A nanobody against the RelE toxin, swap by swap

The nanobody covered a patch of RelE, a bacterial addiction module toxin, made mostly of beta strands, with contributions from helix and loop residues. This surface mixed aromatic and aliphatic side chains with several acidic ones and an arginine. All structures and binding effects described here were model predictions, and experiments might show something different.

Target sequence: MRLLNKKLLEKLKRKNKGNLSLVRAIDKLIKDFEDNDWENQADLKISRADADKVHSDSFYFFNINIHRTMILIEFQDNEATVVWAGTHQEYETTFKNNRNTIKRWLRSNDWI

Starting nanobody: QVQLVETGGGLVQPGGSLRLSCTASGFTMEYRAMNWVRQAPGKGLEWLSGISASGRTTSYADSVKGRFTISRDNAKNTLYLQMNSLQPDDTAVYFCARRPPGGRPYGLGGLDYWGQGTQVTVSS

In the starting design, CDR1 placed Y31 against target N5, T81 and W111, and R32 beside target D110. In CDR2, S52 and S54 hydrogen-bonded to target E79. CDR3 paired R98 with target D110 and rested P101 on target F59, L72 and W111. Each round altered the best design so far, called the parent.

Round 1 made the CDR1 swaps E30→P and R32→K, and the variant was predicted to bind worse. Position 30 only grazed target L4 in either form. Lysine kept arginine's hydrogen bond to the backbone of target D110 and its packing against target W111, but lost the salt bridge to D110. That loss may have outweighed a new backbone hydrogen bond from binder G102 to target S58. The starting design remained the parent.

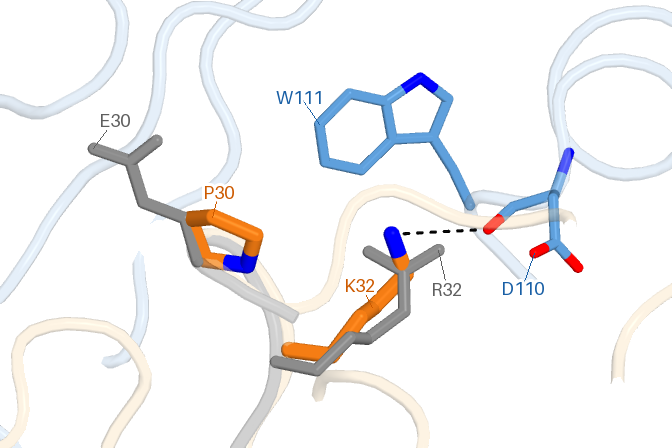
R32→K and E30→P with target D110 and W111, showing old side chains in gray, new ones in orange and target residues in blue. Throughout, dashed lines are the polar contacts of just the one model drawn; only those that persist from model to model count as bonds in the text.

In round 2, R98→I and R104→K in CDR3 were together expected to enhance affinity. Isoleucine gave up the salt bridge to target D110, and binder R32 lost its own, while position 104 had no lasting contact before or after. Binder R99, however, gained salt bridges to target E74 and D77, so charge pairing at another acidic spot may have compensated. Both swaps were carried forward.

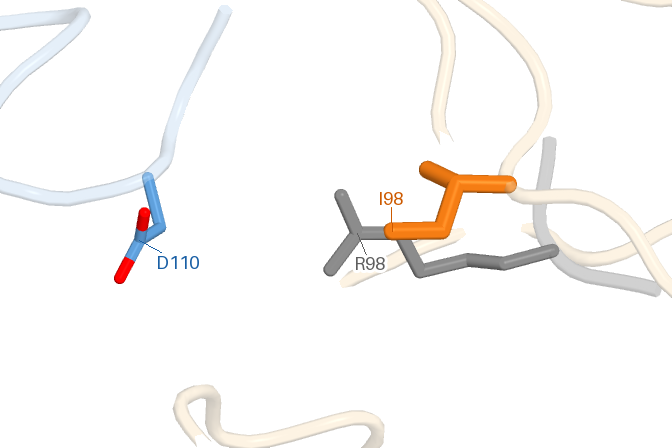
R98→I beside target D110.

Round 3 combined M29→F and Y31→L in CDR1, giving what was expected to be a stronger binder. Leucine lost tyrosine's hydrogen bond to target N5 but still lay against target N5, T81 and W111, suggesting that a compact nonpolar side chain sufficed there. Position 29 made no steady contact, and binder S52 lost its hydrogen bond to target E79, so the contacts did not readily explain the gain. This variant became the parent.

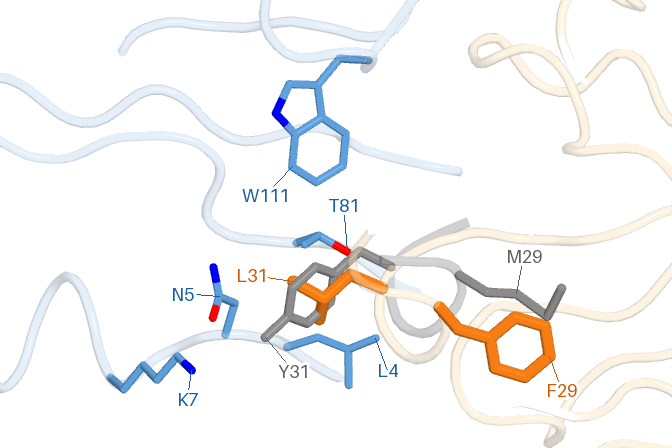
Y31→L and M29→F with target L4, N5, K7, T81 and W111.

Round 4 tried R56→G in CDR2 and P105→G in CDR3, and predicted binding stayed about the same. Glycine at 56 removed a positive charge from beside target R2, along with the packing against it. Binder S54 gained a hydrogen bond to that arginine and contact with target L4, and binder S52 regained target E79. Against this, binder R32 lost a hydrogen bond to the backbone of target W111. Position 105 merely brushed target Q76 either way. Gains and losses perhaps cancelled, and neither swap was kept.

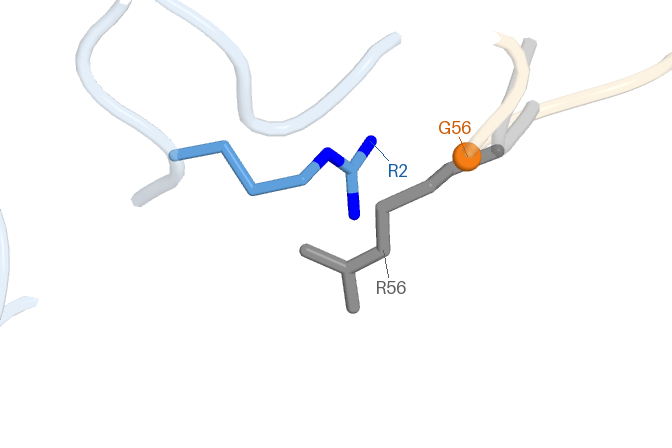
R56→G next to target R2.

The swaps of round 5, S52→D in CDR2 and R99→K in CDR3, were strongly disfavored by the calculation. In the parent, S52 sat against target D77, and R99 formed salt bridges with target E74 and D77. The variant could not be placed reliably, so its contacts were unknown. An aspartate near target acids could have been repelled, and lysine might have spanned them less well than arginine, but both ideas were conjecture. The parent stood.

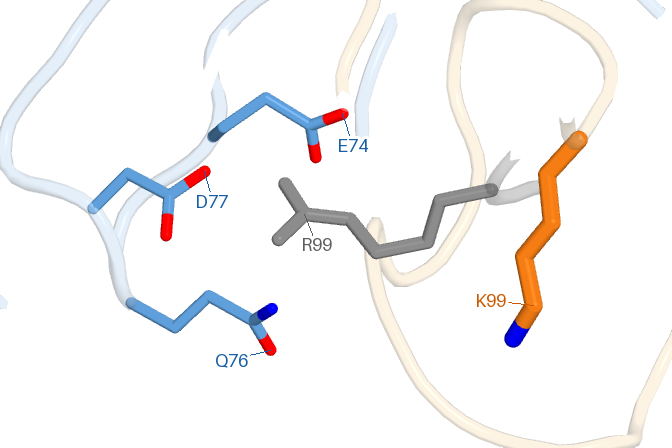
R99→K near target E74, Q76 and D77, with the variant laid onto the parent's pose.

Round 6 paired A53→I in CDR2 with D112→S in CDR3, a combination expected to hurt. Isoleucine reached target L4 but lacked the backbone hydrogen bond that alanine had made to target E79. Binder position 112 had no stable contact in either form. Although binder S52 regained target E79, L31 slipped off target T81 and R32 lost its bond to the backbone of target W111. Added bulk at 53 may have shifted the neighboring loops. Both swaps were dropped.

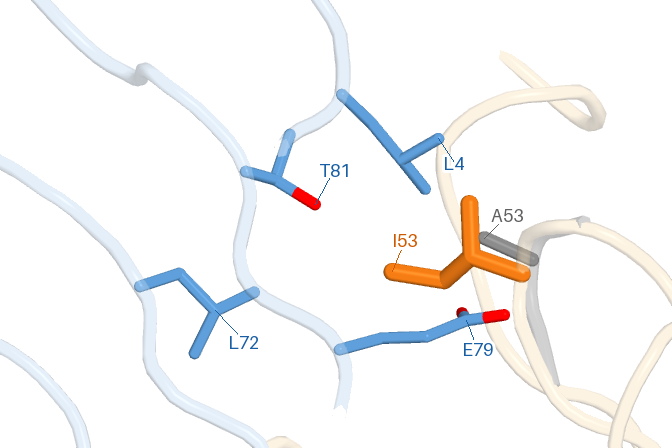
A53→I among target L4, L72, E79 and T81.

With L31→W in CDR1 and P101→I in CDR3, the round 7 variant was predicted to bind far worse. Isoleucine touched the same target residues as proline, F59, L72 and W111, while tryptophan kept target N5 and W111 but lost T81. Binder R32 let go of target W111, and A53 lost its backbone bond to target E79. Larger side chains may have crowded the area around target W111, though neither swap could be blamed alone. The parent was retained.

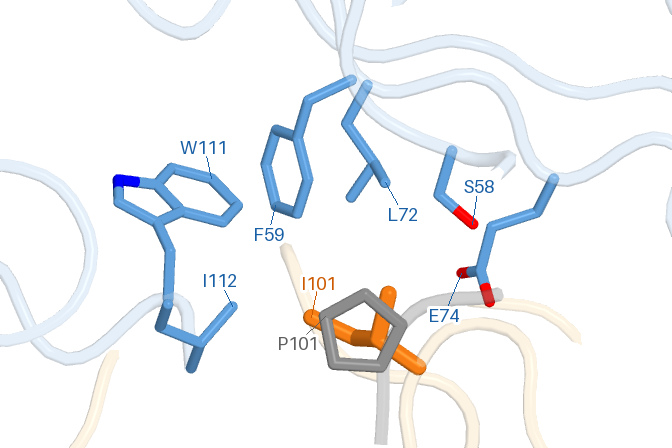
P101→I with target F59, L72, W111 and their neighbors.

Round 8 joined R56→G to G103→V in CDR3, with no clear change in expected affinity. Valine made a backbone hydrogen bond to target Q76, which glycine had only skimmed. Removing the binder's arginine again relieved the like-charge encounter with target R2, and S52 and S54 gained the same contacts as in round 4. Binder R32 lost its hold on target W111, possibly offsetting these gains, and the parent stayed.

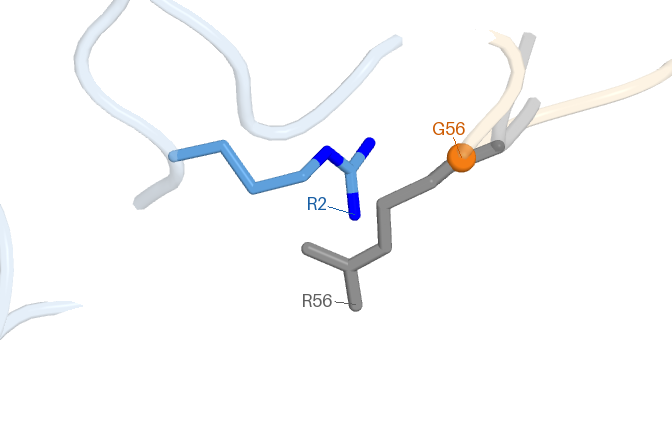
R56→G and target R2.

Round 9 combined R56→G with I98→R, and the calculation favored the pair. Arginine at 98 restored the salt bridge to target D110, and binder R32 recovered its own while releasing target W111. With glycine at 56, binder S54 hydrogen-bonded to target R2 and S52 to target E79, although binder G102 lost a backbone bond to target S58. Since earlier pairs containing R56→G had been neutral, renewed pairing with D110 plausibly contributed, but neither swap was tested alone. Both entered the new parent.

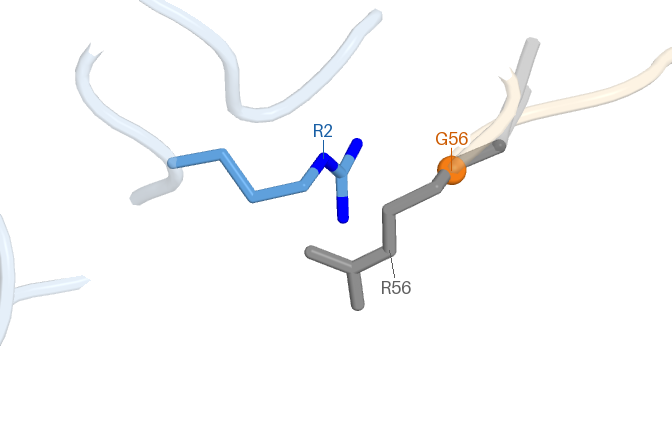
R56→G shown with target R2.

In round 10, G56→Y and P101→R produced what was expected to be a much weaker binder. Tyrosine leaned on target R2, but binder T57 lost its hydrogen bond to that residue, as did S52 to target E79. Arginine at 101 still lay against target F59, L72 and W111, where a charge was probably costly to accommodate. The variant was set aside.

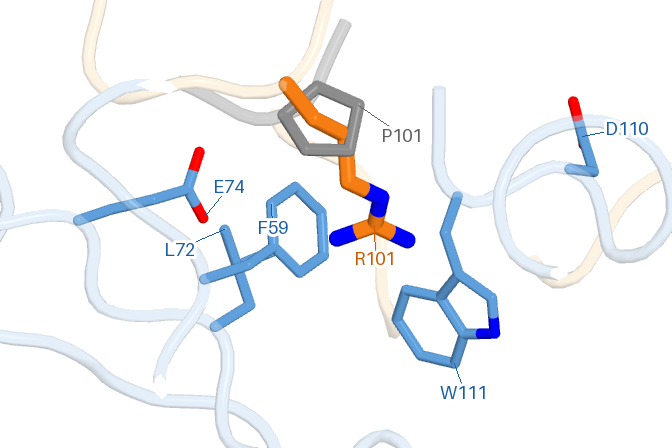
P101→R among target F59, L72, E74, D110 and W111.

Round 11 changed CDR2 neighbors, G56→D and T57→N, and was expected to reduce affinity sharply. Aspartate formed a salt bridge with target R2 but also approached the like charge of target E79. Asparagine stayed against target D77 yet lost threonine's hydrogen bonds to target R2 and the D77 backbone. Binder S54 also lost target R2 and L4, and P101 lost target F59. The new salt bridge apparently could not repay the disrupted network, and neither swap survived.

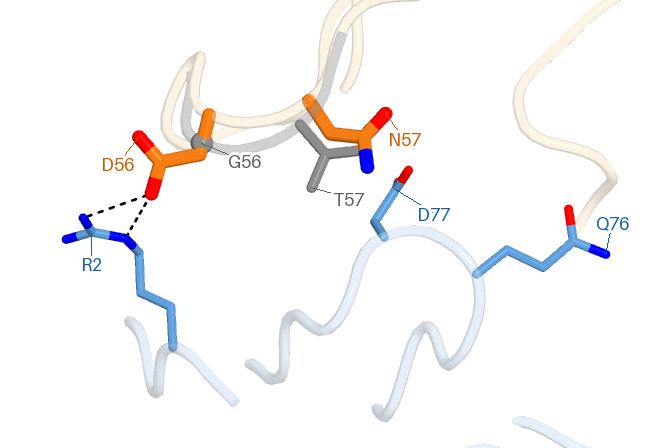
T57→N and G56→D with target R2, Q76 and D77.

F27→I in CDR1 and R98→N in CDR3, tried in round 12, were expected to hurt greatly. Phenylalanine had lightly touched target D110 and arginine had formed a salt bridge with it, but neither replacement held a contact. Binder R32 lost its salt bridge too, and P101 lost target W111. Removing R98 had been tolerated in round 2, perhaps because R99 gained salt bridges then, whereas nothing new compensated here. The parent was unchanged.

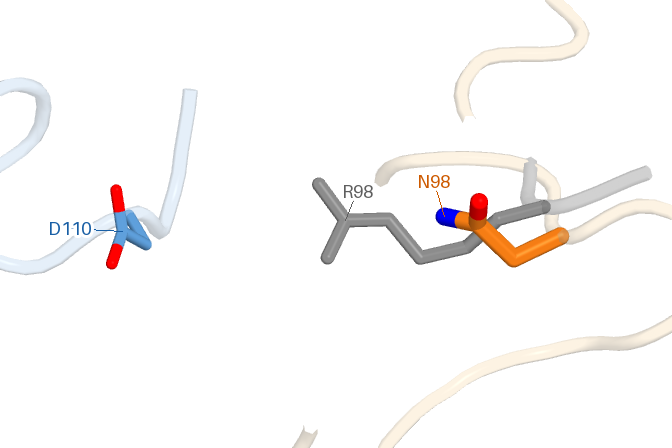
R98→N beside target D110.

Round 13 introduced R32→I and T57→S, and the result was predicted to bind much worse. Serine preserved threonine's contacts with target D77 but not the hydrogen bond to target R2. Isoleucine, having no charge or side-chain donor, lost both the salt bridge and the backbone hydrogen bond to target D110. Binder R98 also lost its bridge, and P101 left target F59, suggesting that the disturbance spread. These swaps were discarded.

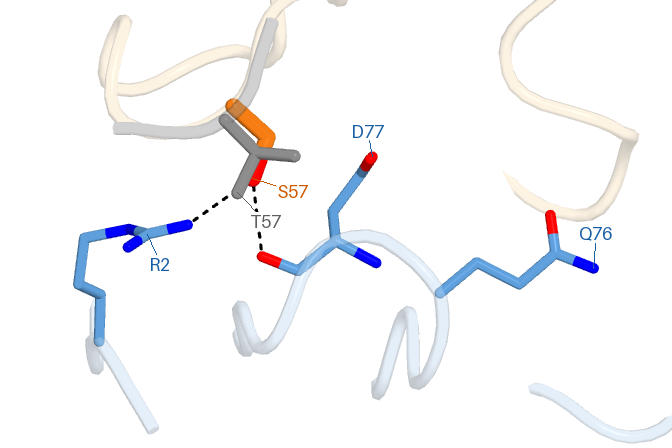
T57→S near target R2, Q76 and D77.

For round 14, R32→T came with G102→D in CDR3, and the calculation heavily disfavored them. In the parent, R32 held target D110 and the G102 backbone hydrogen-bonded to target E74. No trustworthy arrangement emerged for the variant. Threonine was perhaps too short to replace arginine, and aspartate may have been repelled by target E74. The parent was kept.

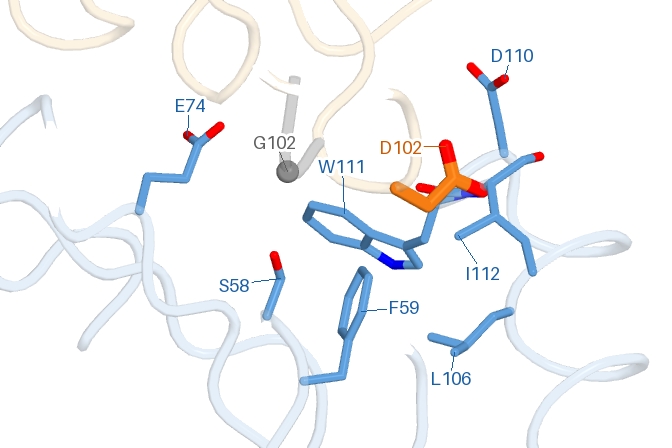
G102→D near target S58, F59, E74, D110 and W111, with the variant laid onto the parent's pose.

Round 15 tested L31→H and K104→Y, which were expected to reduce affinity by a wide margin. Histidine retained only W111 of leucine's target partners, and tyrosine lost lysine's faint contact with target Q76. Binder T28 gained hydrogen bonds to target D110, but R32 lost its grip there and S54 lost its bond to target R2. The more polar histidine may have reseated CDR1. Neither swap was adopted.

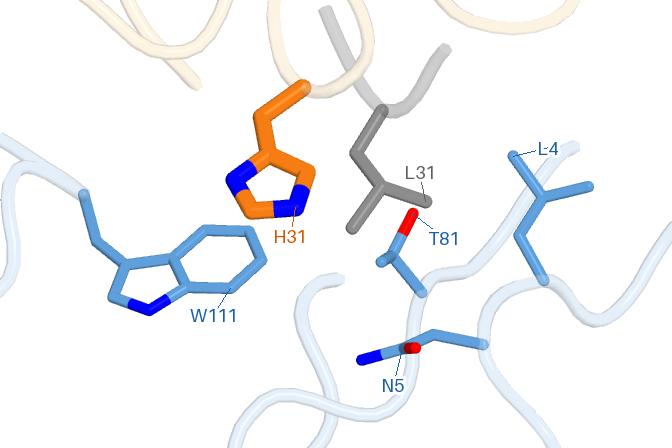
L31→H with target L4, N5, T81 and W111.

Round 16 put P101→R and P105→G into CDR3, and this variant was expected to be a weaker binder. Arginine kept target L72 and W111, lost F59 and hydrogen-bonded to the backbone of target D110. Binder R32 and R98 both lost their salt bridges there, as though the newcomer had displaced them. Glycine at 105 gave up most of proline's contact with target Q76. The parent stood.

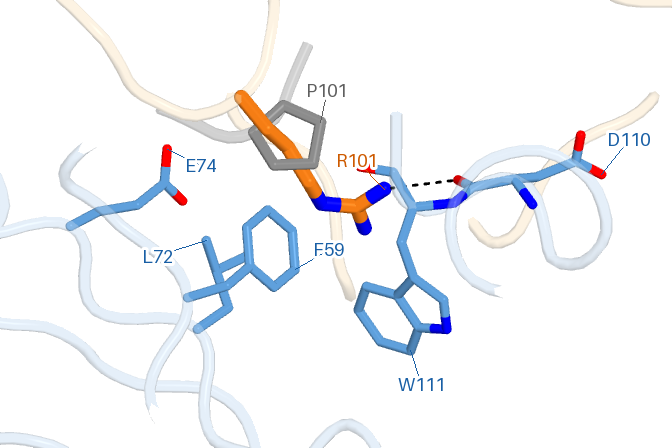
P101→R with target F59, L72, E74, D110 and W111.

The best design of the series was therefore the round 9 variant, which differed from the start by M29→F, Y31→L, R56→G and R104→K. It was predicted to bind far better than the start, and its interface was modelled with confidence.

Final nanobody: QVQLVETGGGLVQPGGSLRLSCTASGFTFELRAMNWVRQAPGKGLEWLSGISASGGTTSYADSVKGRFTISRDNAKNTLYLQMNSLQPDDTAVYFCARRPPGGKPYGLGGLDYWGQGTQVTVSS

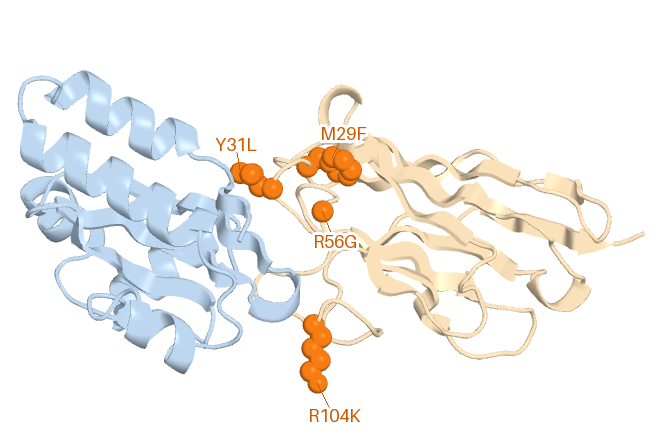
The whole final complex, with RelE pale blue, the nanobody pale orange and the side chains that differ from the start as orange spheres.

Because swaps came in pairs, the preferences of single positions remained inferences. The predictions favored arginines at binder positions 32 and 98 facing target D110, with compact nonpolar side chains around target W111: leucine at 31, also covering target N5 and T81, and proline at 101, also covering target F59 and L72. In CDR2 they favored small residues, with S52, A53, S54 and T57 supplying hydrogen bonds around target R2, D77 and E79, and G56 leaving them room. The favored CDR3 retained R99, G102 by target E74, and P105 against target Q76. The predictions disfavored variants that put aspartate near the target's acids, enlarged positions 53 or 101, placed tryptophan or histidine at 31, or replaced the binder's R32.